# Editing a minibinder against Candida YPL225W

The target is YPL225W, a protein from Candida, and the sequence used here may represent just one domain. The binding site spans helices, strands and loops, mixing hydrophobic side chains with charged ones.

Target sequence: MSQPPIDGENADNLEEIEMQFAVKAVQQAETYWSLLEKVPGSKLKLTKHDDQIFEQLLEDFPEFKEKSKAEVIDENEIKSPQGKTKWREFCEKFKDIEDYNFGTLLRLKASDEYGQDTTMFAVRIQFYAIEIARNKYGLNDWICKSEQSN

Starting binder, 71 residues: MLSSSSFGSFGDPNFIRAVMKLLRKFIKDWAEFYEKNGAPLILVFFRKEMEKIGISPKEFKRLLKRILKER

A model of the two together, with the target as the first chain:
Amino acid sequence: MSQPPIDGENADNLEEIEMQFAVKAVQQAETYWSLLEKVPGSKLKLTKHDDQIFEQLLEDFPEFKEKSKAEVIDENEIKSPQGKTKWREFCEKFKDIEDYNFGTLLRLKASDEYGQDTTMFAVRIQFYAIEIARNKYGLNDWICKSEQSN
Amino acid sequence: MLSSSSFGSFGDPNFIRAVMKLLRKFIKDWAEFYEKNGAPLILVFFRKEMEKIGISPKEFKRLLKRILKER
């Protein structure tokens, strides 16, 4: 760990702080992708509260009962005033989850890999809600590598 | 050599820089919402995370001010 106190006044330190958040989000995405490669998403648990999170998602966002709404995320809907209000209220219900508000990376489509044009920045509980739904719907199963499909 | 990583660019500096831009966009998008609703909830985002990675609240507030000033 570097010694940042001397550099706290410089603009370059601010960029390095920003990078630390970005690196942590990338590390989380890499870890998650590695899990999806090893275990079908439909068999993964992401938190101790997956069922509670999923039930609340469907309650607050009934449109997610439709598999296609979990498959392709409409970023404009999330950024709308109504979307932001609903997602903020959703996130506040899970403030007791330790990492609920950490930065994370969310693929816009379940059929895409992580990439510069396929990814949005999100808070962790929003990521959990959507990826739990994707996993329960089997939308991430294609990622799992299988030698037996020969 | 196996393609064990589905995205061989996780460690790519260009991808990390792209994620930094996504973070700035996230902060800008949510800053407008928080301002209208009178709550500085953007500071609540990342609070636990900044503590875990060793970033002080003072440093984080300076980062936010710089990002929001650069419109």
């Amino acid at each position: 760990m570097s010694q940042p106190p001397i550099d706290g006044e410089n603009a370059d330190n601010l960029e390095e702080i920003e990078m630390q958040f970005a690196v942590k989000a990338v590390q989380q995405a890499e870890t998650y992708w590695s899990l999806l490669e090893k275990v079908p998403g439909s068999k993964l648990k992401l938190t101790k509260h997956d069922d509670q999170i999923f039930e609340q998602l469907l309650e607050d966002f009934p449109e997610f009962k439709e598999k296609s709404k979990a498959e392709v995320i409409d970023e404009n809907e999330i950024k709308s005033p109504q979307g932001k209000t609903k997602w903020r209220e959703f996130c506040e219900k899970f403030k007791d989850i330790e990492d609920y508000n950490f930065g994370t990376l969310l693929r816009l489509k379940a059929s895409d890999e992580y990439g510069q044009d396929t990814t949005m920045f999100a808070v962790r509980i929003q990521f959990y809600a959507i990826e739990i739904a994707r996993n329960k719907y089997g939308l991430n199963d294609w990622i799992c590598k299988s030698e037996q499909s020969n | 050599m196996l393609s064990s990583s589905s995205f061989g660019s996780f460690g790519d500096p260009n991808f990390i820089r792209a994620v930094m831009k996504l973070l700035r966009k996230f902060i800008k998008d949510w800053a407008e919402f928080y301002e209208k609703n009178g709550a500085p909830l953007i500071l609540v985002f990342f609070r636990k995370e900044m503590e875990k990675i060793g970033i002080s609240p003072k440093e984080f507030k300076r980062l936010l001010k710089r990002i929001l000033k650069e419109r």

All structures and outcomes here are computed predictions, not measurements. Each variant is made from the best design so far and compared with it, and every edit is to the binder.

## E49L, I53F, E59N and R62E

Problem: Do these edits help or harm predicted binding?

Solution: They harm it. In binder helix 3, L49 keeps contact with target F21 but loses F102 and the hydrogen bond to G103's backbone, while F53 loses target Q20. In helix 4, N59 leaves target I17 for a backbone hydrogen bond to I6, and E62 only grazes L14. Any of these changes could contribute.

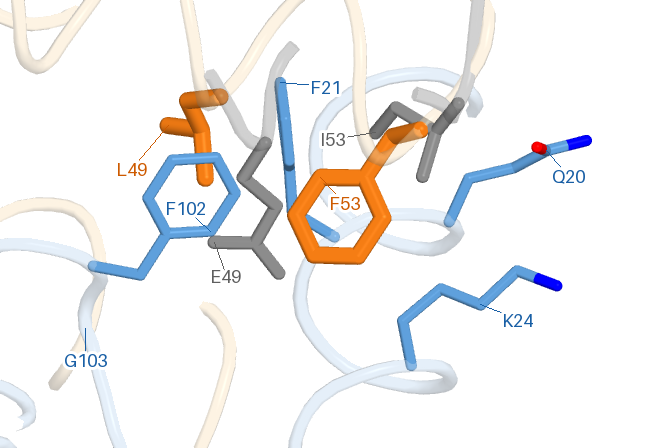
I53F and E49L near target Q20, F21, K24, F102 and G103, with old side chains gray, new ones orange and target residues blue. In every panel, a dashed line is a polar contact in that particular model; the text counts only contacts that most of the models share.

## S6A, K25V, F33A and F60D

Problem: Do these edits sacrifice binding strength?

Solution: Yes, a great deal is predicted to go, and the binder cannot be placed reliably. The edits remove K25's salt bridge to target E75, the F33 ring against target K84, T85 and R88, and the F60 ring against target F21. Binder S6 had little contact to lose.

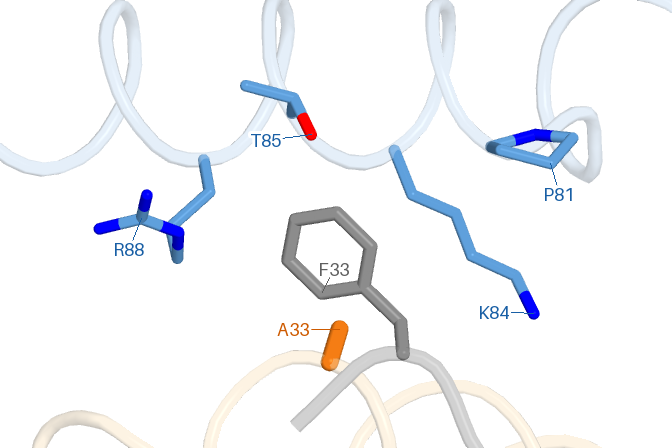
F33A beside target P81, K84, T85 and R88.

## W30E

Problem: Does W30E make this a better binder?

Solution: No, it is predicted to be a worse one. In binder helix 2, tryptophan lies against target K84, whereas glutamate finds no lasting partner. Opposite charge is apparently no substitute for a broad ring against lysine's hydrocarbon stem.

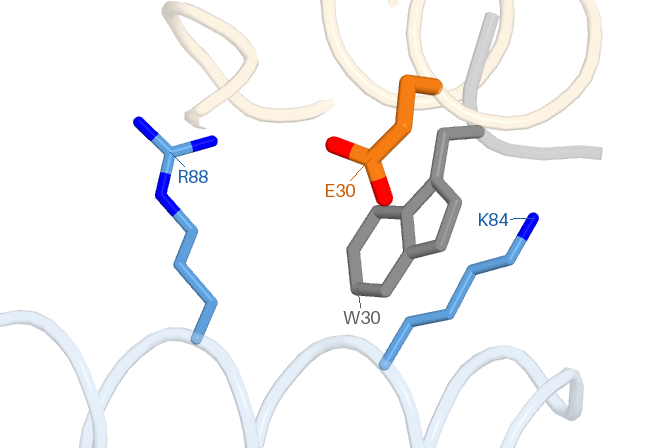
W30E near target K84 and R88.

## F7M, W30Q, R47Y and R62T

Problem: Which way do these edits shift predicted affinity?

Solution: Sharply downward, leaving no dependable binding position. Previously, binder F7 met target Y114 and G115, W30 met K84, R62 met L14, and R47 brushed N101. Losing the tryptophan may matter again, but this variant cannot isolate it.

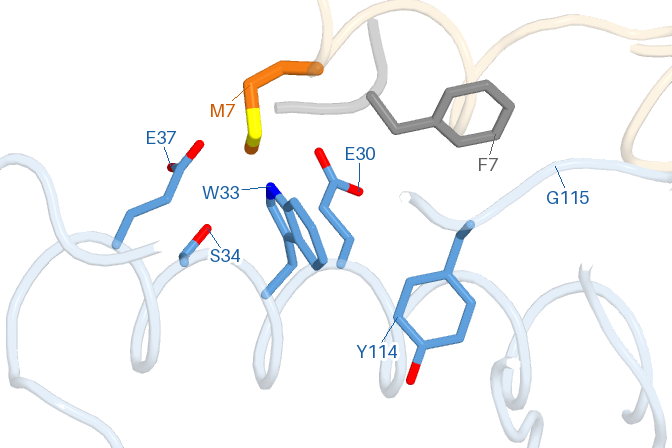
F7M with target E30, W33, S34, E37, Y114 and G115.

## M20E, L23M, W30Y and V44P

Problem: Are these edits harmful or helpful?

Solution: Harmful, the prediction suggests, and the binder shifts. Its E20 loses target E15 and puts a negative charge by E18, possibly outweighing a new hydrogen bond to M19's backbone. Binder P44 loses the backbone hydrogen bond to target N101, although M23 gains F21 and Y30 retains K84.

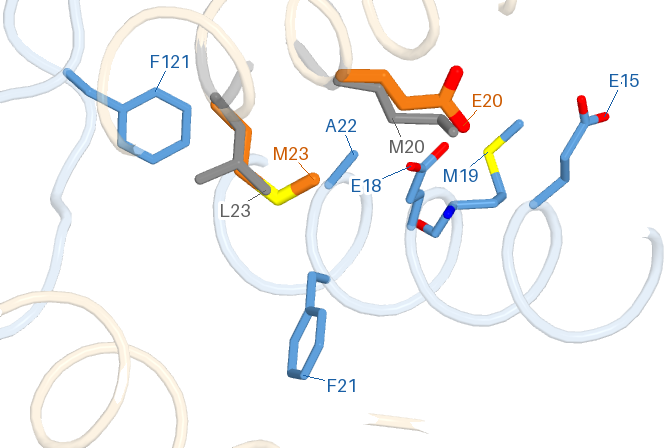
M20E and L23M among target E15, E18, M19, F21, A22 and F121.

## S3G, M20L, F46Y and K52R

Problem: Do these edits help or harm binding?

Solution: They harm predicted binding badly, and the binder moves. Its F46, in helix 3, contacted target F21, F102, G103 and F121 and hydrogen-bonded backbone to backbone with N101. Tyrosine keeps only F21, perhaps because its hydroxyl fits poorly. Binder L20 also loses target E15, R52 loses F102, and G3 gives up a faint contact with K145.

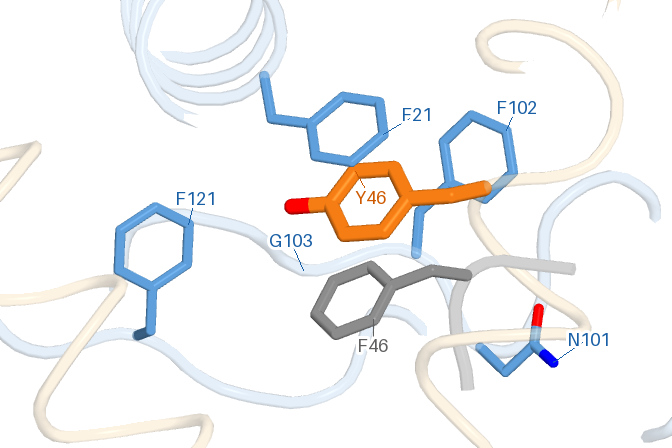
F46Y with target F21, N101, F102, G103 and F121.

## V19Y and R62S

Problem: Do these edits sacrifice binding strength?

Solution: Yes, the predicted loss is large, and the binder's placement becomes uncertain. Its V19, in helix 2, nestles among target A22, V26, L105 and F121, where tyrosine is probably too bulky. R62S also removes the arginine lying against target L14.

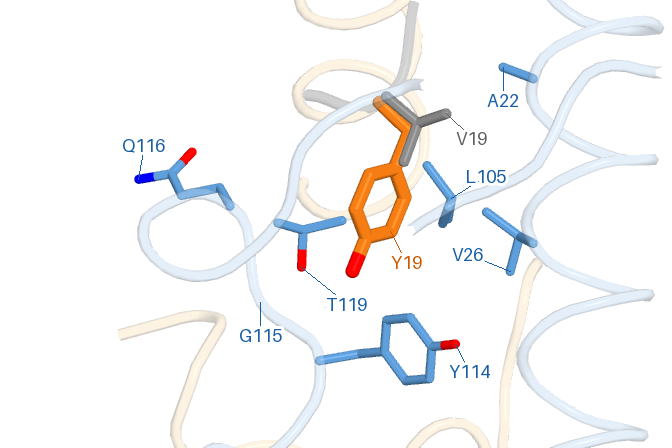
V19Y with target A22, V26, L105, Y114, G115, Q116 and T119.

## F45L and I53M

Problem: Do these edits make a better binder?

Solution: Yes, in the prediction they do, and both are carried forward. In binder helix 3, position 45 trades contact with target V123 for contact and a backbone hydrogen bond with N101. Binder M53 keeps isoleucine's partners, target Q20, F21 and K24. These more flexible hydrophobic side chains may fit better, though neither is tested alone.

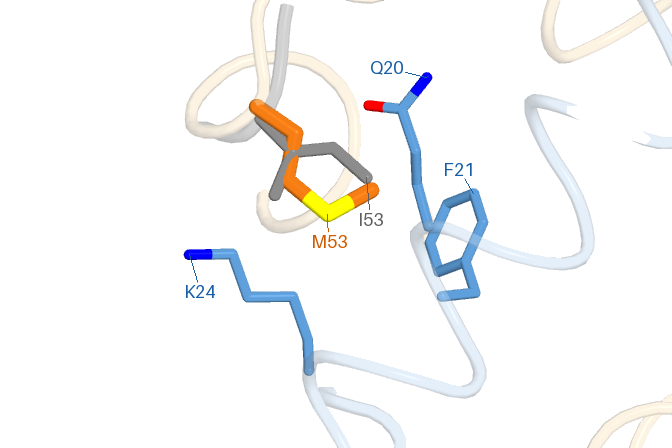
I53M against target Q20, F21 and K24.

## F33R and Y34N

Problem: Which way do these edits shift affinity?

Solution: Downward; affinity is expected to drop. Binder F33 lay against target K84, T85 and R88, and Y34 skimmed R88. Neither replacement in this loop holds a contact. Arginine plausibly suits such a positive patch poorly.

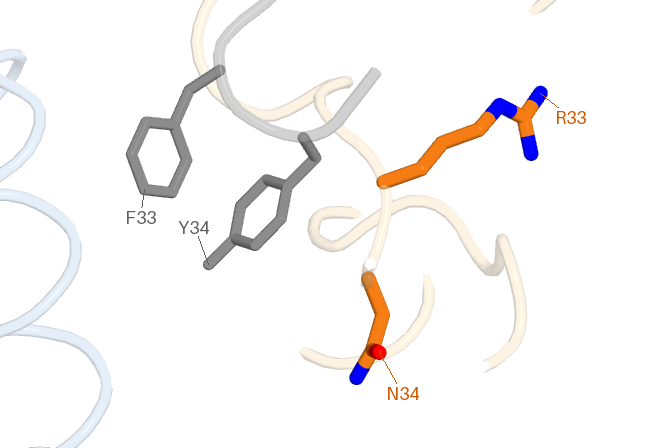
F33R and Y34N, with the old binder overlaid on the new pose and no target residue near enough to draw.

## E49Q

Problem: Is E49Q harmful or helpful?

Solution: Helpful for predicted binding, and it joins the best design so far. Like glutamate, the binder's glutamine contacts target F21 and F102 and hydrogen-bonds to G103's backbone, so the contacts do not explain the gain. A neutral amide may be easier to bury beside those rings while preserving the bond that leucine lost.

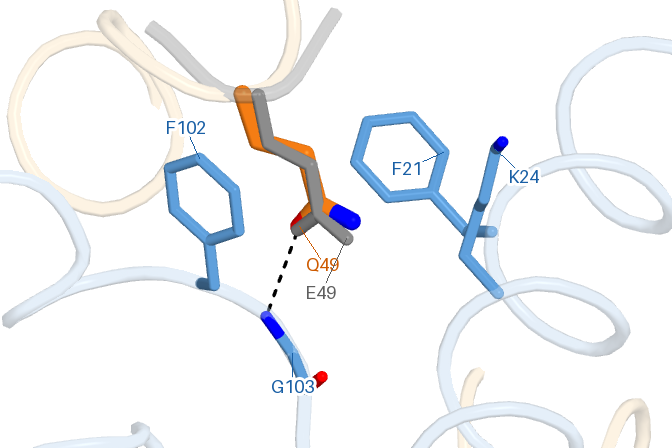
E49Q with target F21, K24, F102 and G103.

## F7L, L23F, L41Y and K61R

Problem: Do these edits help or harm predicted binding?

Solution: They help, and all four are kept. In binder helix 2, F23 adds target F21 to leucine's partners, E18 and F121, plausibly filling that aromatic patch better. Binder Y41 settles against target R88, which also gains a salt bridge from binder E35. Binder L7 meets target E30, while R61 stays out of contact. The credit belongs to the set.

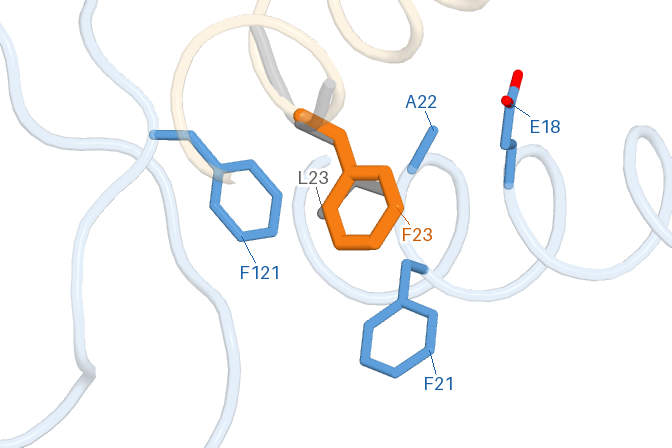
L23F among target E18, F21, A22 and F121.

## S5N and V19T

Problem: Do these edits sacrifice binding strength?

Solution: No, predicted strength is about the same, and neither is adopted. Binder T19 has roughly valine's shape and retains target A22, V26 and L105. Binder N5 loses only a glancing contact with target E37.

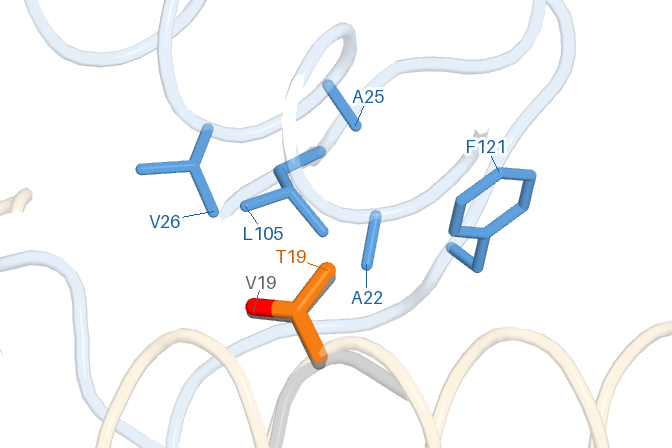
V19T with target A22, A25, V26, L105 and F121.

## M20W, R24Y, F33M and R62S

Problem: Do these edits make a better binder?

Solution: No, a far worse one is predicted. Binder M20 stretched across target E15, E18, M19 and A22, but the stiffer tryptophan reaches only E18. Binder Y24 replaces the salt bridge to target E18 with a hydrogen bond, M33 loses T85, and S62 loses N10. The damage may be cumulative.

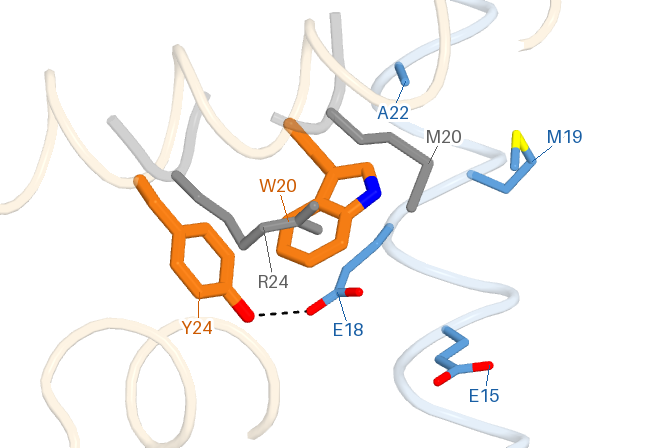
M20W and R24Y beside target E15, E18, M19 and A22.

## L2A, V19A, F26N and F46L

Problem: Which way do these edits shift predicted affinity?

Solution: Steeply downward. Binder A19 loses target V26 and L105, N26 loses V123, and L46 only brushes F21. Binder position 2 holds no contact either way. Shrinking several hydrophobic side chains probably leaves the center of the interface underfilled.

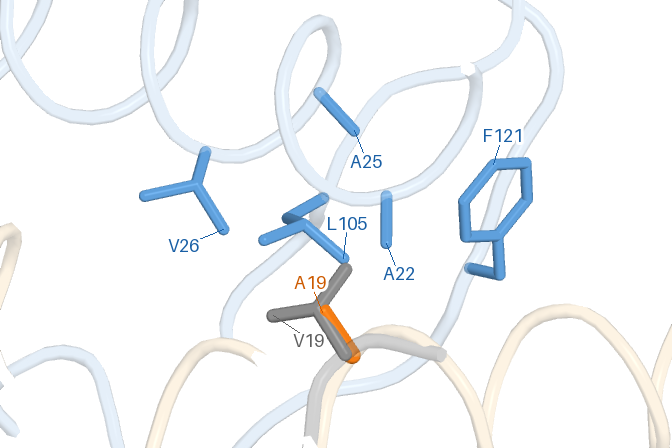
V19A with target A22, A25, V26, L105 and F121.

## S5N

Problem: Is S5N alone harmful or helpful?

Solution: Neither, according to the prediction, and it is not kept. Losing the binder's faint contact with target E37 seems unimportant, as suits a peripheral loop position.

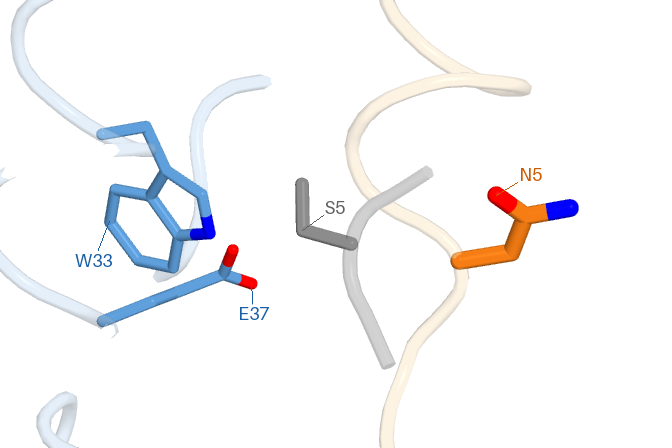
S5N near target W33 and E37.

## F10R, F15S, D29W and M53F

Problem: Do these edits help or harm binding?

Solution: They are predicted to harm it severely, and the binder shifts. Its F10 covered target V26, A29, E30, W33 and Y114, but arginine merely grazes E30. Binder S15 abandons target V26, L105 and G115, W29 loses the salt bridge to K79, and F53 swaps Q20 for K24. Stripping the rings from around target V26 is a likely contributor.

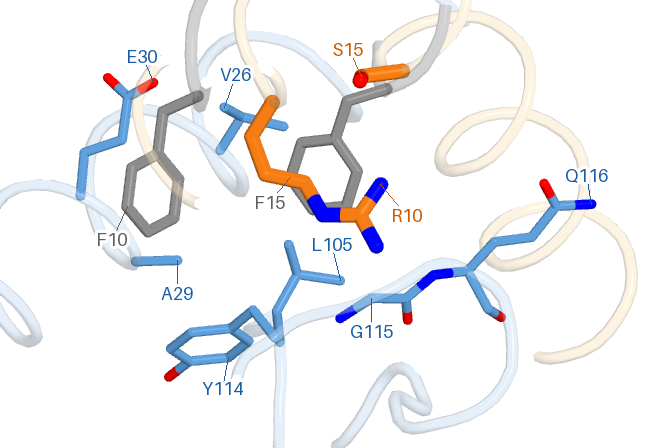
F10R and F15S with target V26, A29, E30, L105, Y114, G115 and Q116.

## V19T and R62A

Problem: Do these edits sacrifice binding strength?

Solution: No, predicted strength is preserved, and the best design so far stands. Binder T19 again keeps valine's partners, while position 62 moves from target N10 to L14. The arginine appears dispensable, which hints that tyrosine caused the trouble when V19Y accompanied R62S.

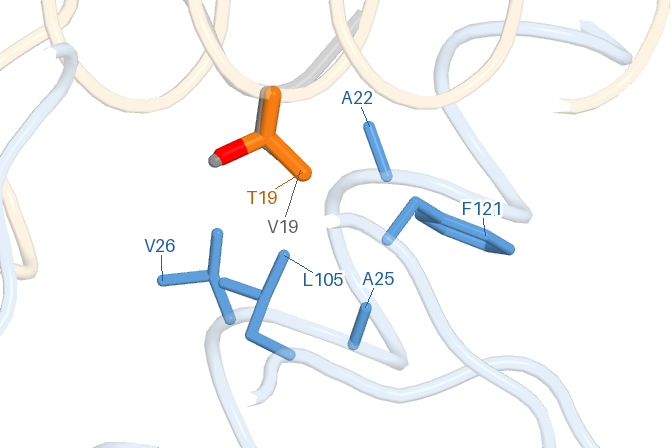
V19T among target A22, A25, V26, L105 and F121.

## E70D

Problem: Does E70D make this a better binder?

Solution: No, its predicted binding is essentially no different, so it is not adopted. At the end of binder helix 4, neither acidic side chain stays in contact with the target.

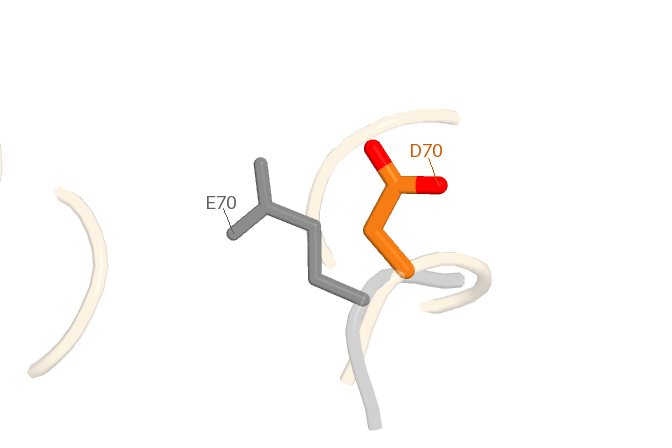
E70D, with no target residue near enough to draw.

## The final design

The best design overall carries F7L, L23F, L41Y, F45L, E49Q, I53M and K61R. It is predicted to bind far better than the starting design, with a confidently modelled interface.

Final sequence: MLSSSSLGSFGDPNFIRAVMKLFRKFIKDWAEFYEKNGAPYILVLFRKQMEKMGISPKEFRRLLKRILKER

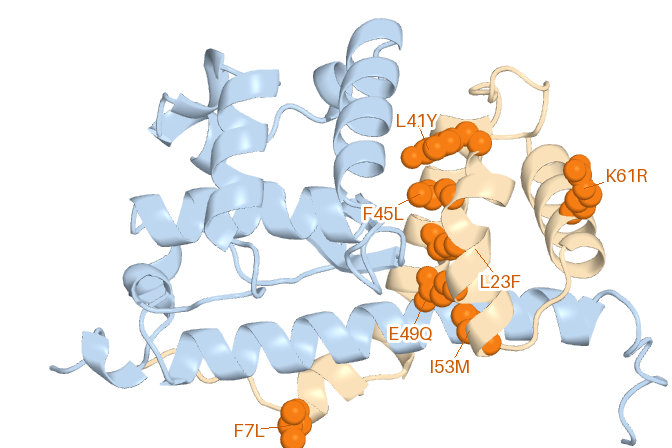
The final complex, with the target pale blue, the binder pale orange and side chains that differ from the start as orange spheres.

## What this target wants

The predictions favor broad hydrophobic coverage. Binder F10 and F15 cover the region around target V26, while binder F23, F26 and F46 meet the patch formed by target F21 and F121. Binder position 19 seems to need the size and shape of valine or threonine. Flexible methionines suit binder positions 20 and 53, and leucine suits 45, though much of this evidence comes from combined edits.

Edits made alone give the clearest advice: the predictions prefer glutamine to glutamate at binder position 49, beside target G103, and tryptophan to glutamate at 30, against target K84. The favored design also sets binder F33 and Y41 against target R88, with salt bridges from binder R24, K25, D29 and E35 to target E18, E75, K79 and R88, respectively.

The predictions argue against replacing the central rings with small or charged side chains, crowding or underfilling binder position 19, and trusting opposite charge to make up for lost packing. Binder positions 5, 62 and 70 tolerate some substitutions, but show no predicted gain from them.